The binder covers a mostly helical face of a DUF2508 domain-containing protein from Paenibacillus, a surface where aromatic and aliphatic side chains lie among acidic and basic ones. The binder is a 124-residue nanobody, numbered sequentially rather than by an antibody scheme. Every structure and binding outcome here comes from computational prediction, not measurement.

Target sequence: MKLWKWEIGSKKERLQREAVEQDRLLLVEEIRKAHMEWEVAQRRFDYVVEKEQIDYAIFALEAAEKRFEMLLKQAKNLNISAKEVCAARSMEVSS

Starting nanobody: QVQLVESGGGLVQAGGSLRLSCAASRRSLRRFNKAWFRQAPGKEREFVAKIGYLLGDTTYGDSVKGRFTISRDNAEYLVYLQMDSLKPEDTAVYYCAATSNYFALDSPEDWKYWGQGTQVTVSS

Folding the sequences together gives this model.
């Protein structure tokens, strides 16, 4: 009955690998979103000229920056590379 | 419109040192990743070093690793390239580059904004 135990253990190991891979994919998607949001905030910061809009743009930029920085640190702790983030992007849109 | 300005280039003897500076004139460029590239006459642009804005992480080209150091001064919005143990083969025009793509690598095509360059000449 070692085959039965082997199959049960192999299924458990496969499900655990799939859960870890799903968590990495979710983090990569969050990183891509945070990167884009940070870029948008930087662009807005470039174009504002009025004092009250500059203040808002600075706060928005800093918030987007902190979120992106936090996710980058998580990716580093999980050994997620820049190439891995870029590769996931290439599967999304062809045109 | 000039958005990045390199300075600190010049003539130096082999074994000497030189420090290049890069200043960003547009406020959003100050928050971009920065890189140094170089181009010798008749050659393609070669990646030298890059520094990430948020984490300060650095990457070096193989030909300069251990001799060159990229760093930054956030208070002055400057990026530096400290070049030590210079060799005649380090002779080139050195360019500062910037991009909003945080994941840009060592290919010049990944970098959107460029300075005009500063000449470094290393004599034997």
């Amino acid at each position: 009955m070692k085959l039965w135990k082997w199959e049960i253990g192999s299924k458990k190991e496969r499900l655990q690998r799939e859960a870890v891979e799903q968590d990495r994919l979710l983090l990569v998607e969050e990183i891509r979103k945070a990167h884009m949001e940070w870029e948008v905030a930087q662009r807005r910061f470039d174009y504002v000229v009025e004092k009250e809009q500059i203040d808002y743009a600075i706060f928005a930029l800093e918030a987007a920056e902190k979120r992106f920085e936090m996710l980058l640190k998580q990716a580093k702790n999980l050994n997620i590379s820049a190439k891995e983030v870029c590769a996931a992007r290439s599967m999304e849109v062809s045109s | 419109q000039v958005q990045l300005v390199e300075s600190g280039g010049g003539l130096v003897q082999a074994g000497g040192s030189l420090r290049l500076s890069c200043a960003a004139s547009r406020r959003s460029l100050r928050r971009f990743n920065k890189a140094w590239f170089r181009q010798a006459p008749g050659k393609e642009r070669e990646f030298v070093a890059k520094i990430g804005y948020l984490l300060g992480d650095t990457t070096y080209g193989d030909s300069v690793k251990g001799r060159f150091t990229i760093s930054r001064d956030n208070a002055e919005y400057l990026v530096y390239l400290q070049m030590d143990s210079l060799k005649p083969e380090d002779t080139a025009v050195y360019y500062c580059a910037a991009t909003s793509n945080y994941f840009a690598l060592d290919s010049p095509e990944d970098w959107k904004y460029w300075g005009q360059g500063t000449q470094v000449t290393v004599s034997s």

Each round edits the current lead, meaning the best design so far.

## Round 1: Y102K

With Y102K, the nanobody is predicted to grip the target far worse. In CDR3, Y102 rests against target H35, W38, F68 and L72, and its backbone hydrogen-bonds to H35. The lysine variant yields no reliable bound structure. A flexible, charged chain is presumably a poor substitute for a ring on this largely nonpolar patch. The starting design stays.

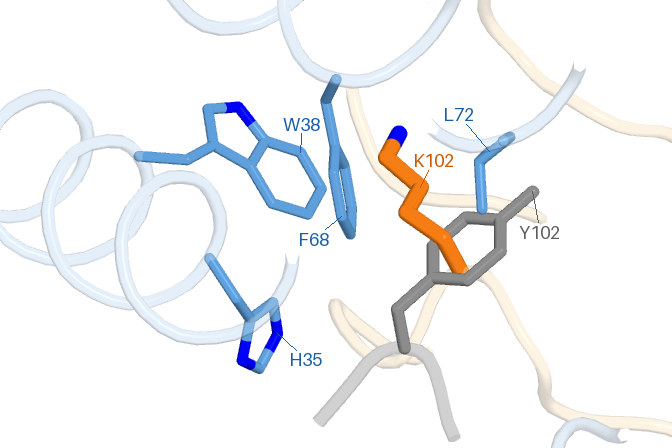
Y102K beside target H35, W38, F68 and L72, with the old side chain gray, the new one orange and target residues blue. In every panel, a dashed line is a polar contact in that particular model; the text counts only contacts that most of the models share.

## Round 2: L105E

Predicted binding by the L105E variant resembles that of the current lead. L105 in CDR3 has no stable partner, and glutamate only grazes target A82 and K83. Binder F103 gains contact with target C86, while binder L54 loses target L72. The edit is not kept.

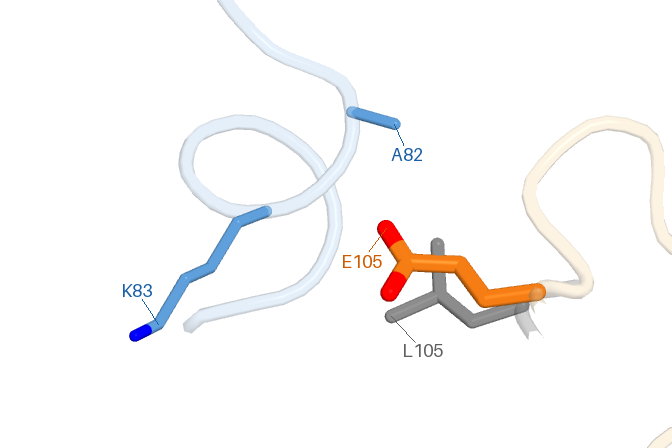
L105E with target A82 and K83.

## Round 3: F32Q+D106G

For F32Q+D106G, computed affinity improves over the current lead. In CDR1, F32 simply lies against target Q42; glutamine keeps that contact and adds a hydrogen bond. The backbone of binder R31 also bonds to Q42, and binder F103 reaches target C86. CDR3 position 106 has no lasting contact before or after. Pairing amide with amide is a plausible explanation, but neither edit is tested alone. Both carry forward.

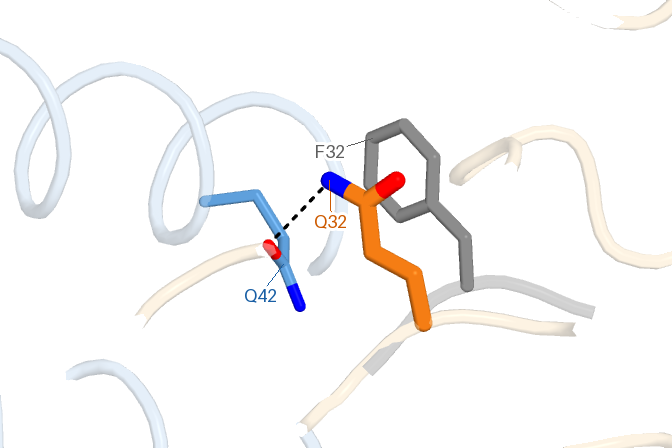
F32Q with target Q42.

## Round 4: Y53N

Against the current lead, Y53N is predicted to lose on binding by a wide margin. Y53 in CDR2 only brushes target W38 and E65, whereas asparagine settles against W38. Binder L54 and N101 gain contacts too, but binder R31 and Q32 lose their hydrogen bonds to target Q42, and binder L55 leaves target L72. The tyrosine may help position the loops, though these mixed changes hardly explain so large a drop. Y53 stays.

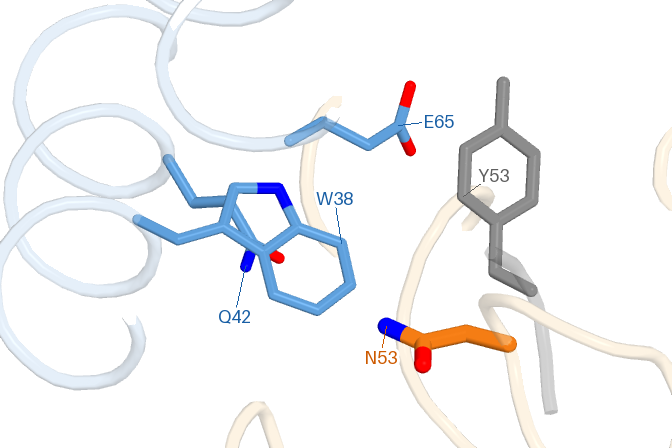
Y53N with target W38, Q42 and E65.

## Round 5: L105E

L105E vs. the current lead, which now contains F32Q+D106G: stronger in the prediction. As in round 2, a leucine with no stable partner becomes a glutamate that skims target A82 and K83. Attraction to that lysine is conceivable, but the contacts do not explain why the same edit ties there and helps here. Its value may depend on the surrounding sequence. L105E is kept.

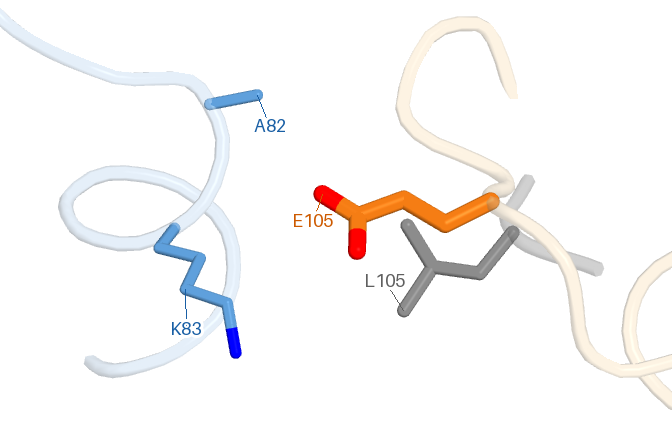
L105E near target A82 and K83.

## Round 6: S100W

With S100W, the modelled grip on the target is far worse. S100 in CDR3 hydrogen-bonds to target E39 and, through its backbone, to target H35. Tryptophan keeps the backbone bond and lies against both residues, but gives up the bond to E39. Binder Q32 also loses its bond to target Q42. Extra packing, including binder Y53 and L54 against target W38, apparently cannot replace a small, well-placed hydroxyl. The edit is dropped.

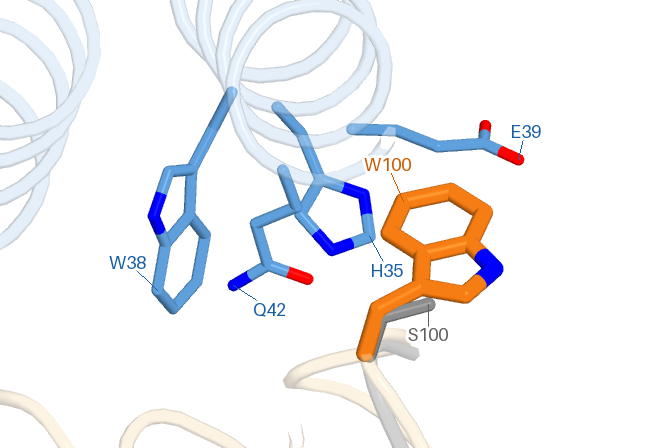
S100W with target H35, W38, E39 and Q42.

## Round 7: Y53A+L55E

Predicted binding by the Y53A+L55E variant trails that of the current lead. In CDR2, alanine meets target W38 where tyrosine grazed target E65. Binder L55 lies against target L72 and K73, and glutamate finds no steady partner in its place. Binder Y102 and F103 also lose packing against target H35 and I31, respectively. Lost nonpolar contact may contribute, but either edit could be responsible. Neither is kept.

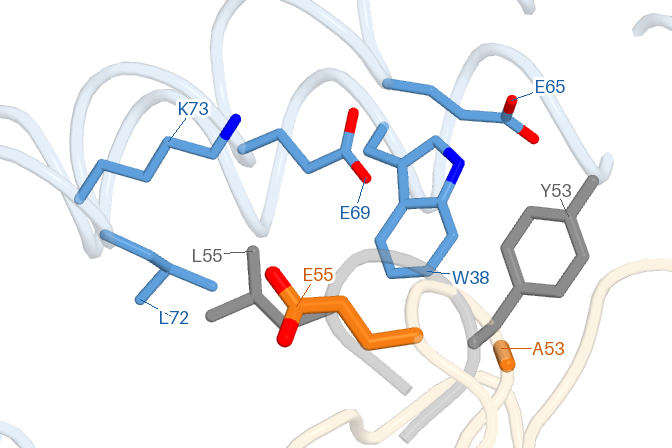
Y53A+L55E with target W38, E65, E69, L72 and K73.

## Round 8: R26G+G52T

For R26G+G52T, predicted affinity rises above that of the current lead. Glycine removes the contact between CDR1 position 26 and target D46, while CDR2 position 52 has no stable contact either way. The gains appear next door: binder R27 now rests against target D46 and I54, and binder S28 against target Q42. Glycine may let CDR1 settle closer, or threonine may steady CDR2; the pair cannot be separated here. Both join the current lead.

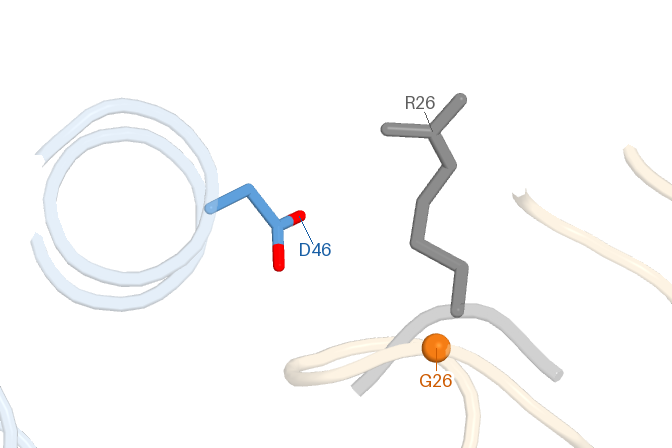
R26G with target D46.

## Round 9: Y53L+L54W

Against the current lead, Y53L+L54W is expected to lose heavily on binding. Leucine at 53 gives up the tyrosine's light touch on target W38 and E65. Tryptophan at 54 keeps the contacts with target E65, F68 and E69 and adds L72. However, binder R27 and S28 loosen their hold on target D46, and binder Y102 stops packing against target H35. Added bulk, the missing tyrosine or both may shift how the nanobody sits. The pair is discarded.

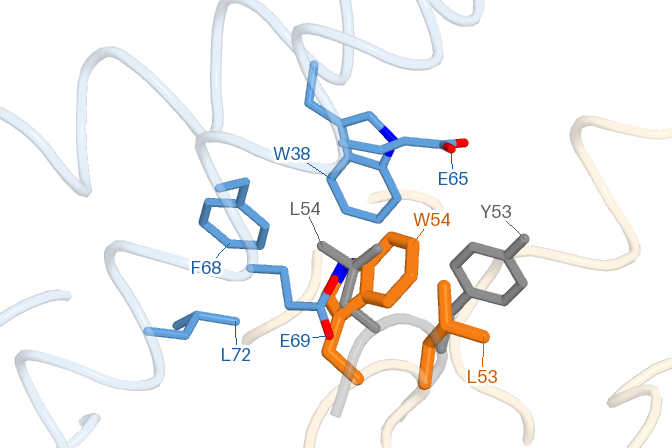
Y53L+L54W with target W38, E65, F68, E69 and L72.

## Round 10: L55E+S100G

L55E+S100G vs. the current lead: weaker, as computed. Glutamate at 55 trades packing against target L72 and K73 for a salt bridge to target K76. Glycine at 100 loses the serine's hydrogen bonds to target H35 and E39, leaving only glancing contact. The new charge pair seems not to cover the combined losses, although each edit's share is unknown. Neither carries forward.

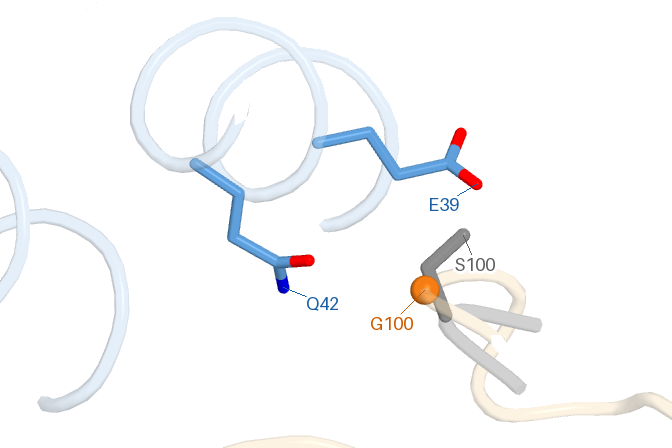
S100G with target E39 and Q42.

## Round 11: G106E

With G106E, the nanobody is predicted to grip the target about as well as before. Neither glycine nor glutamate at this CDR3 position makes lasting contact, which suggests some freedom in the choice of side chain. The current lead keeps G106.

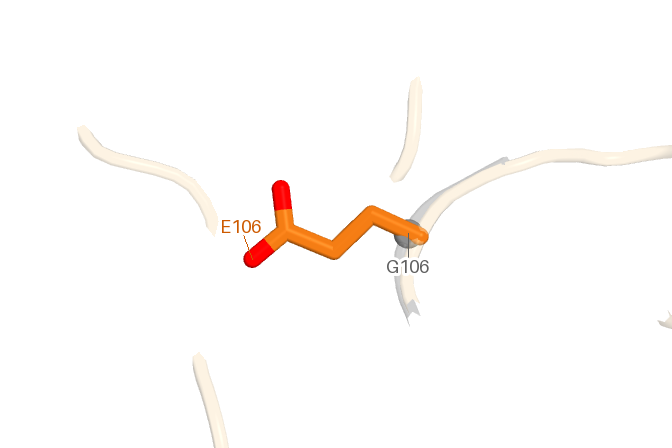
G106E, with no target residue near enough to be drawn.

## Round 12: R27V+N101R

Modelled binding by the R27V+N101R variant falls behind that of the current lead. R27 in CDR1 hydrogen-bonds to the backbone of target F45 and V48 and lies along target F45, D46 and I54. Valine retains only the packing against F45, and binder S28 loses its backbone bond to D46. CDR3 position 101 just skims target H35 and E39 with either residue. The contacts point toward R27V as the cause without isolating it. Both edits are dropped.

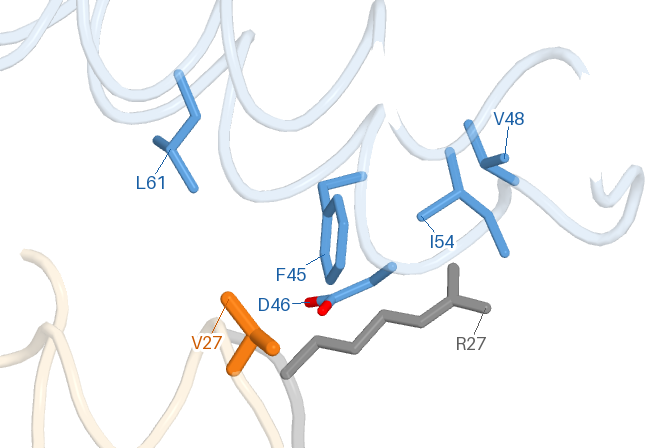
R27V with target F45, D46, V48, I54 and L61.

## Round 13: S28L+Y102T

For S28L+Y102T, computed affinity declines from the current lead. Leucine at 28 touches target D46 but loses the serine's hydrogen bonds to it. Threonine at 102 keeps the backbone bond to target H35 and adds a side-chain bond, yet its packing shrinks to target F68 alone. Binder R31 also loses a salt bridge to target E62. Either the lost polar anchor or the smaller nonpolar footprint could account for the decline. The current lead stands.

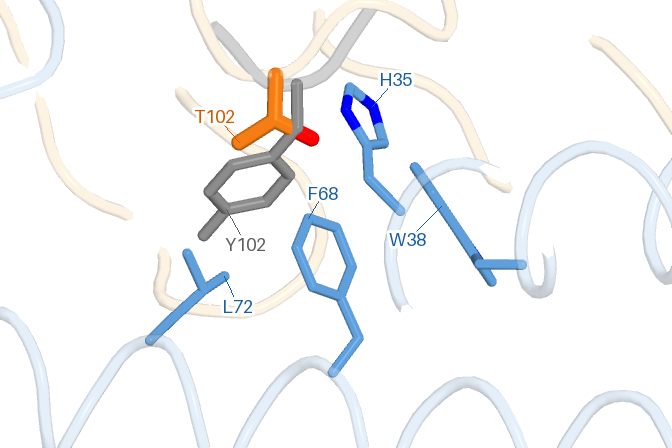
Y102T with target H35, W38, F68 and L72.

## Round 14: R27Q+Y53F

Against the current lead, R27Q+Y53F likely loses on binding, according to the prediction. Glutamine at 27 still touches target F45 but does not reproduce the arginine's bonds to the target backbone. Phenylalanine at 53 brushes target W38 and E65 much as tyrosine does. This suggests that polarity alone cannot replace arginine's reach and hydrogen-bond donors, although the missing tyrosine hydroxyl may also matter. Neither edit is kept.

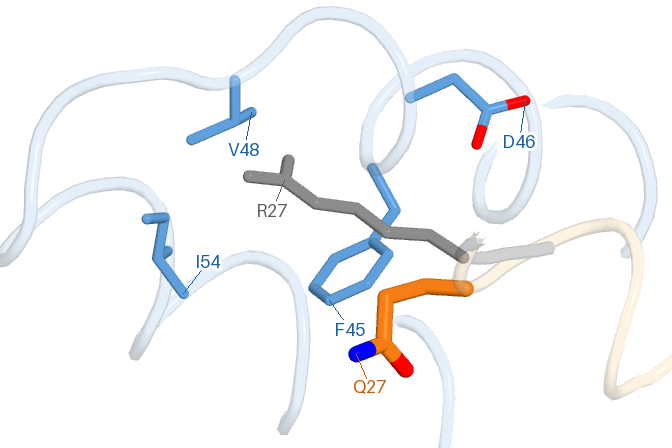
R27Q with target F45, D46, V48 and I54.

## Round 15: L55I

L55I vs. the current lead: equivalent in predicted binding. Isoleucine lies against target L72 and K73 just as leucine does. Either aliphatic shape seems to suit a surface formed by a leucine and, presumably, the hydrocarbon stem of a lysine. L55 stays.

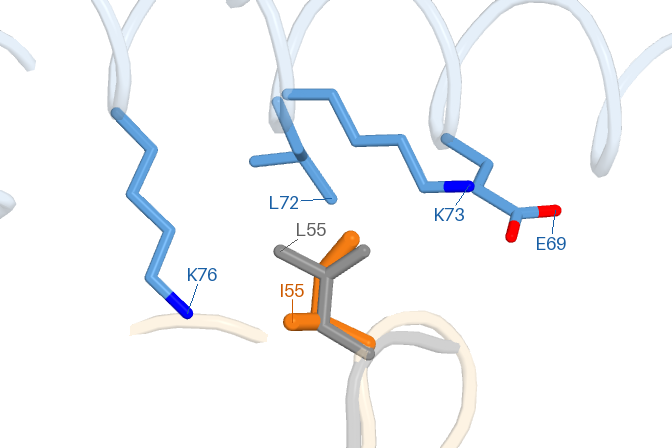
L55I with target E69, L72, K73 and K76.

## Round 16: N101T

With N101T, the computed grip is about the same. Asparagine and threonine both make only faint contact with target H35 and E39, so swapping these small polar residues probably changes little. Binder F103 loses its packing against H35 at no evident cost. The current lead keeps N101.

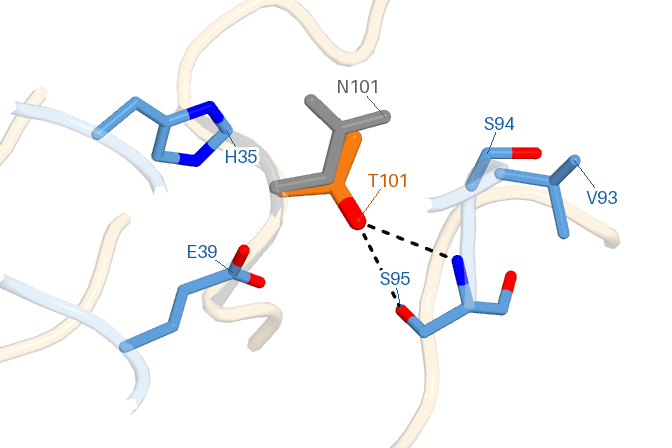
N101T with target H35, E39, V93, S94 and S95.

## Round 17: R27I+R31M

Predicted binding by the R27I+R31M variant trails far behind that of the current lead. Isoleucine at 27 touches only target F45, with no bonds to the target backbone. Methionine at CDR1 position 31 keeps contact with target L61 and rests against target Q42, but cannot form the arginine's salt bridges to target E62 and E65. Removing both positive charges beside an acidic surface is a likely cause, though the blame cannot be divided. The pair is dropped.

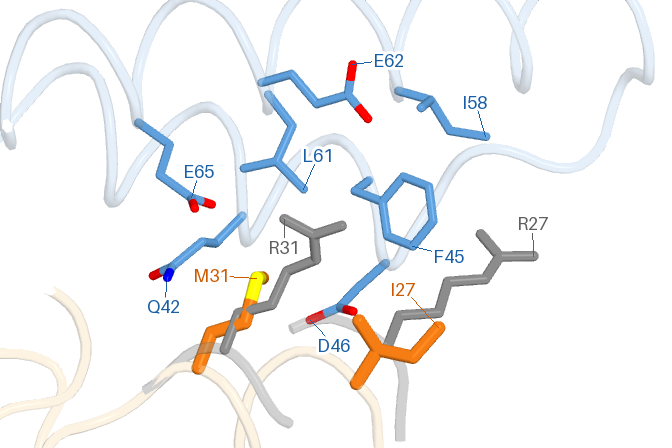
R27I+R31M with target Q42, F45, D46, L61, E62 and E65.

## The resulting design

The best design is the one from round 8, carrying R26G+F32Q+G52T+L105E+D106G. It is predicted to bind far better than the starting nanobody, and its interface is modelled with confidence.

Final sequence: QVQLVESGGGLVQAGGSLRLSCAASGRSLRRQNKAWFRQAPGKEREFVAKITYLLGDTTYGDSVKGRFTISRDNAEYLVYLQMDSLKPEDTAVYYCAATSNYFAEGSPEDWKYWGQGTQVTVSS

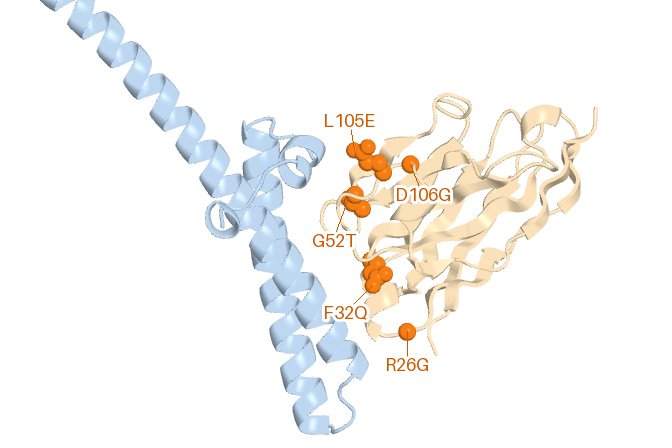
The whole final complex, with the target pale blue, the binder pale orange and side chains that differ from the start as orange spheres.

## What this target wants

In CDR1, the predictions favor polar and positively charged side chains. Binder R27 bonds to the backbone of target F45 and V48, binder S28 to target D46, and binder Q32 to target Q42, while binder R31 pairs with target E62 and E65. Every variant replacing R27, S28 or R31 is predicted to be weaker, although each carries a second edit.

In CDR3, they favor a small hydrogen-bonding residue followed closely by aromatics. Binder S100 bonds to target H35 and E39, and binder Y102 and F103 cover the largely nonpolar patch around target I31, W38, F68, L72 and V85. Glutamate at binder 105 helps in the F32Q+D106G background, while N101T and G106E make little difference.

In CDR2, they favor keeping Y53 despite its faint contacts, along with L54 against target F68 and either leucine or isoleucine at 55 against target L72 and K73. Binder D57, never edited, forms a salt bridge with target K76.

The predictions argue most directly against lysine at binder 102, tryptophan at 100 and asparagine at 53. Glutamate at 55 and tryptophan at 54 also look unfavorable, on the evidence of paired edits only. Extra contact at one residue can come with losses across the other loops, so judge each edit by the whole predicted interface.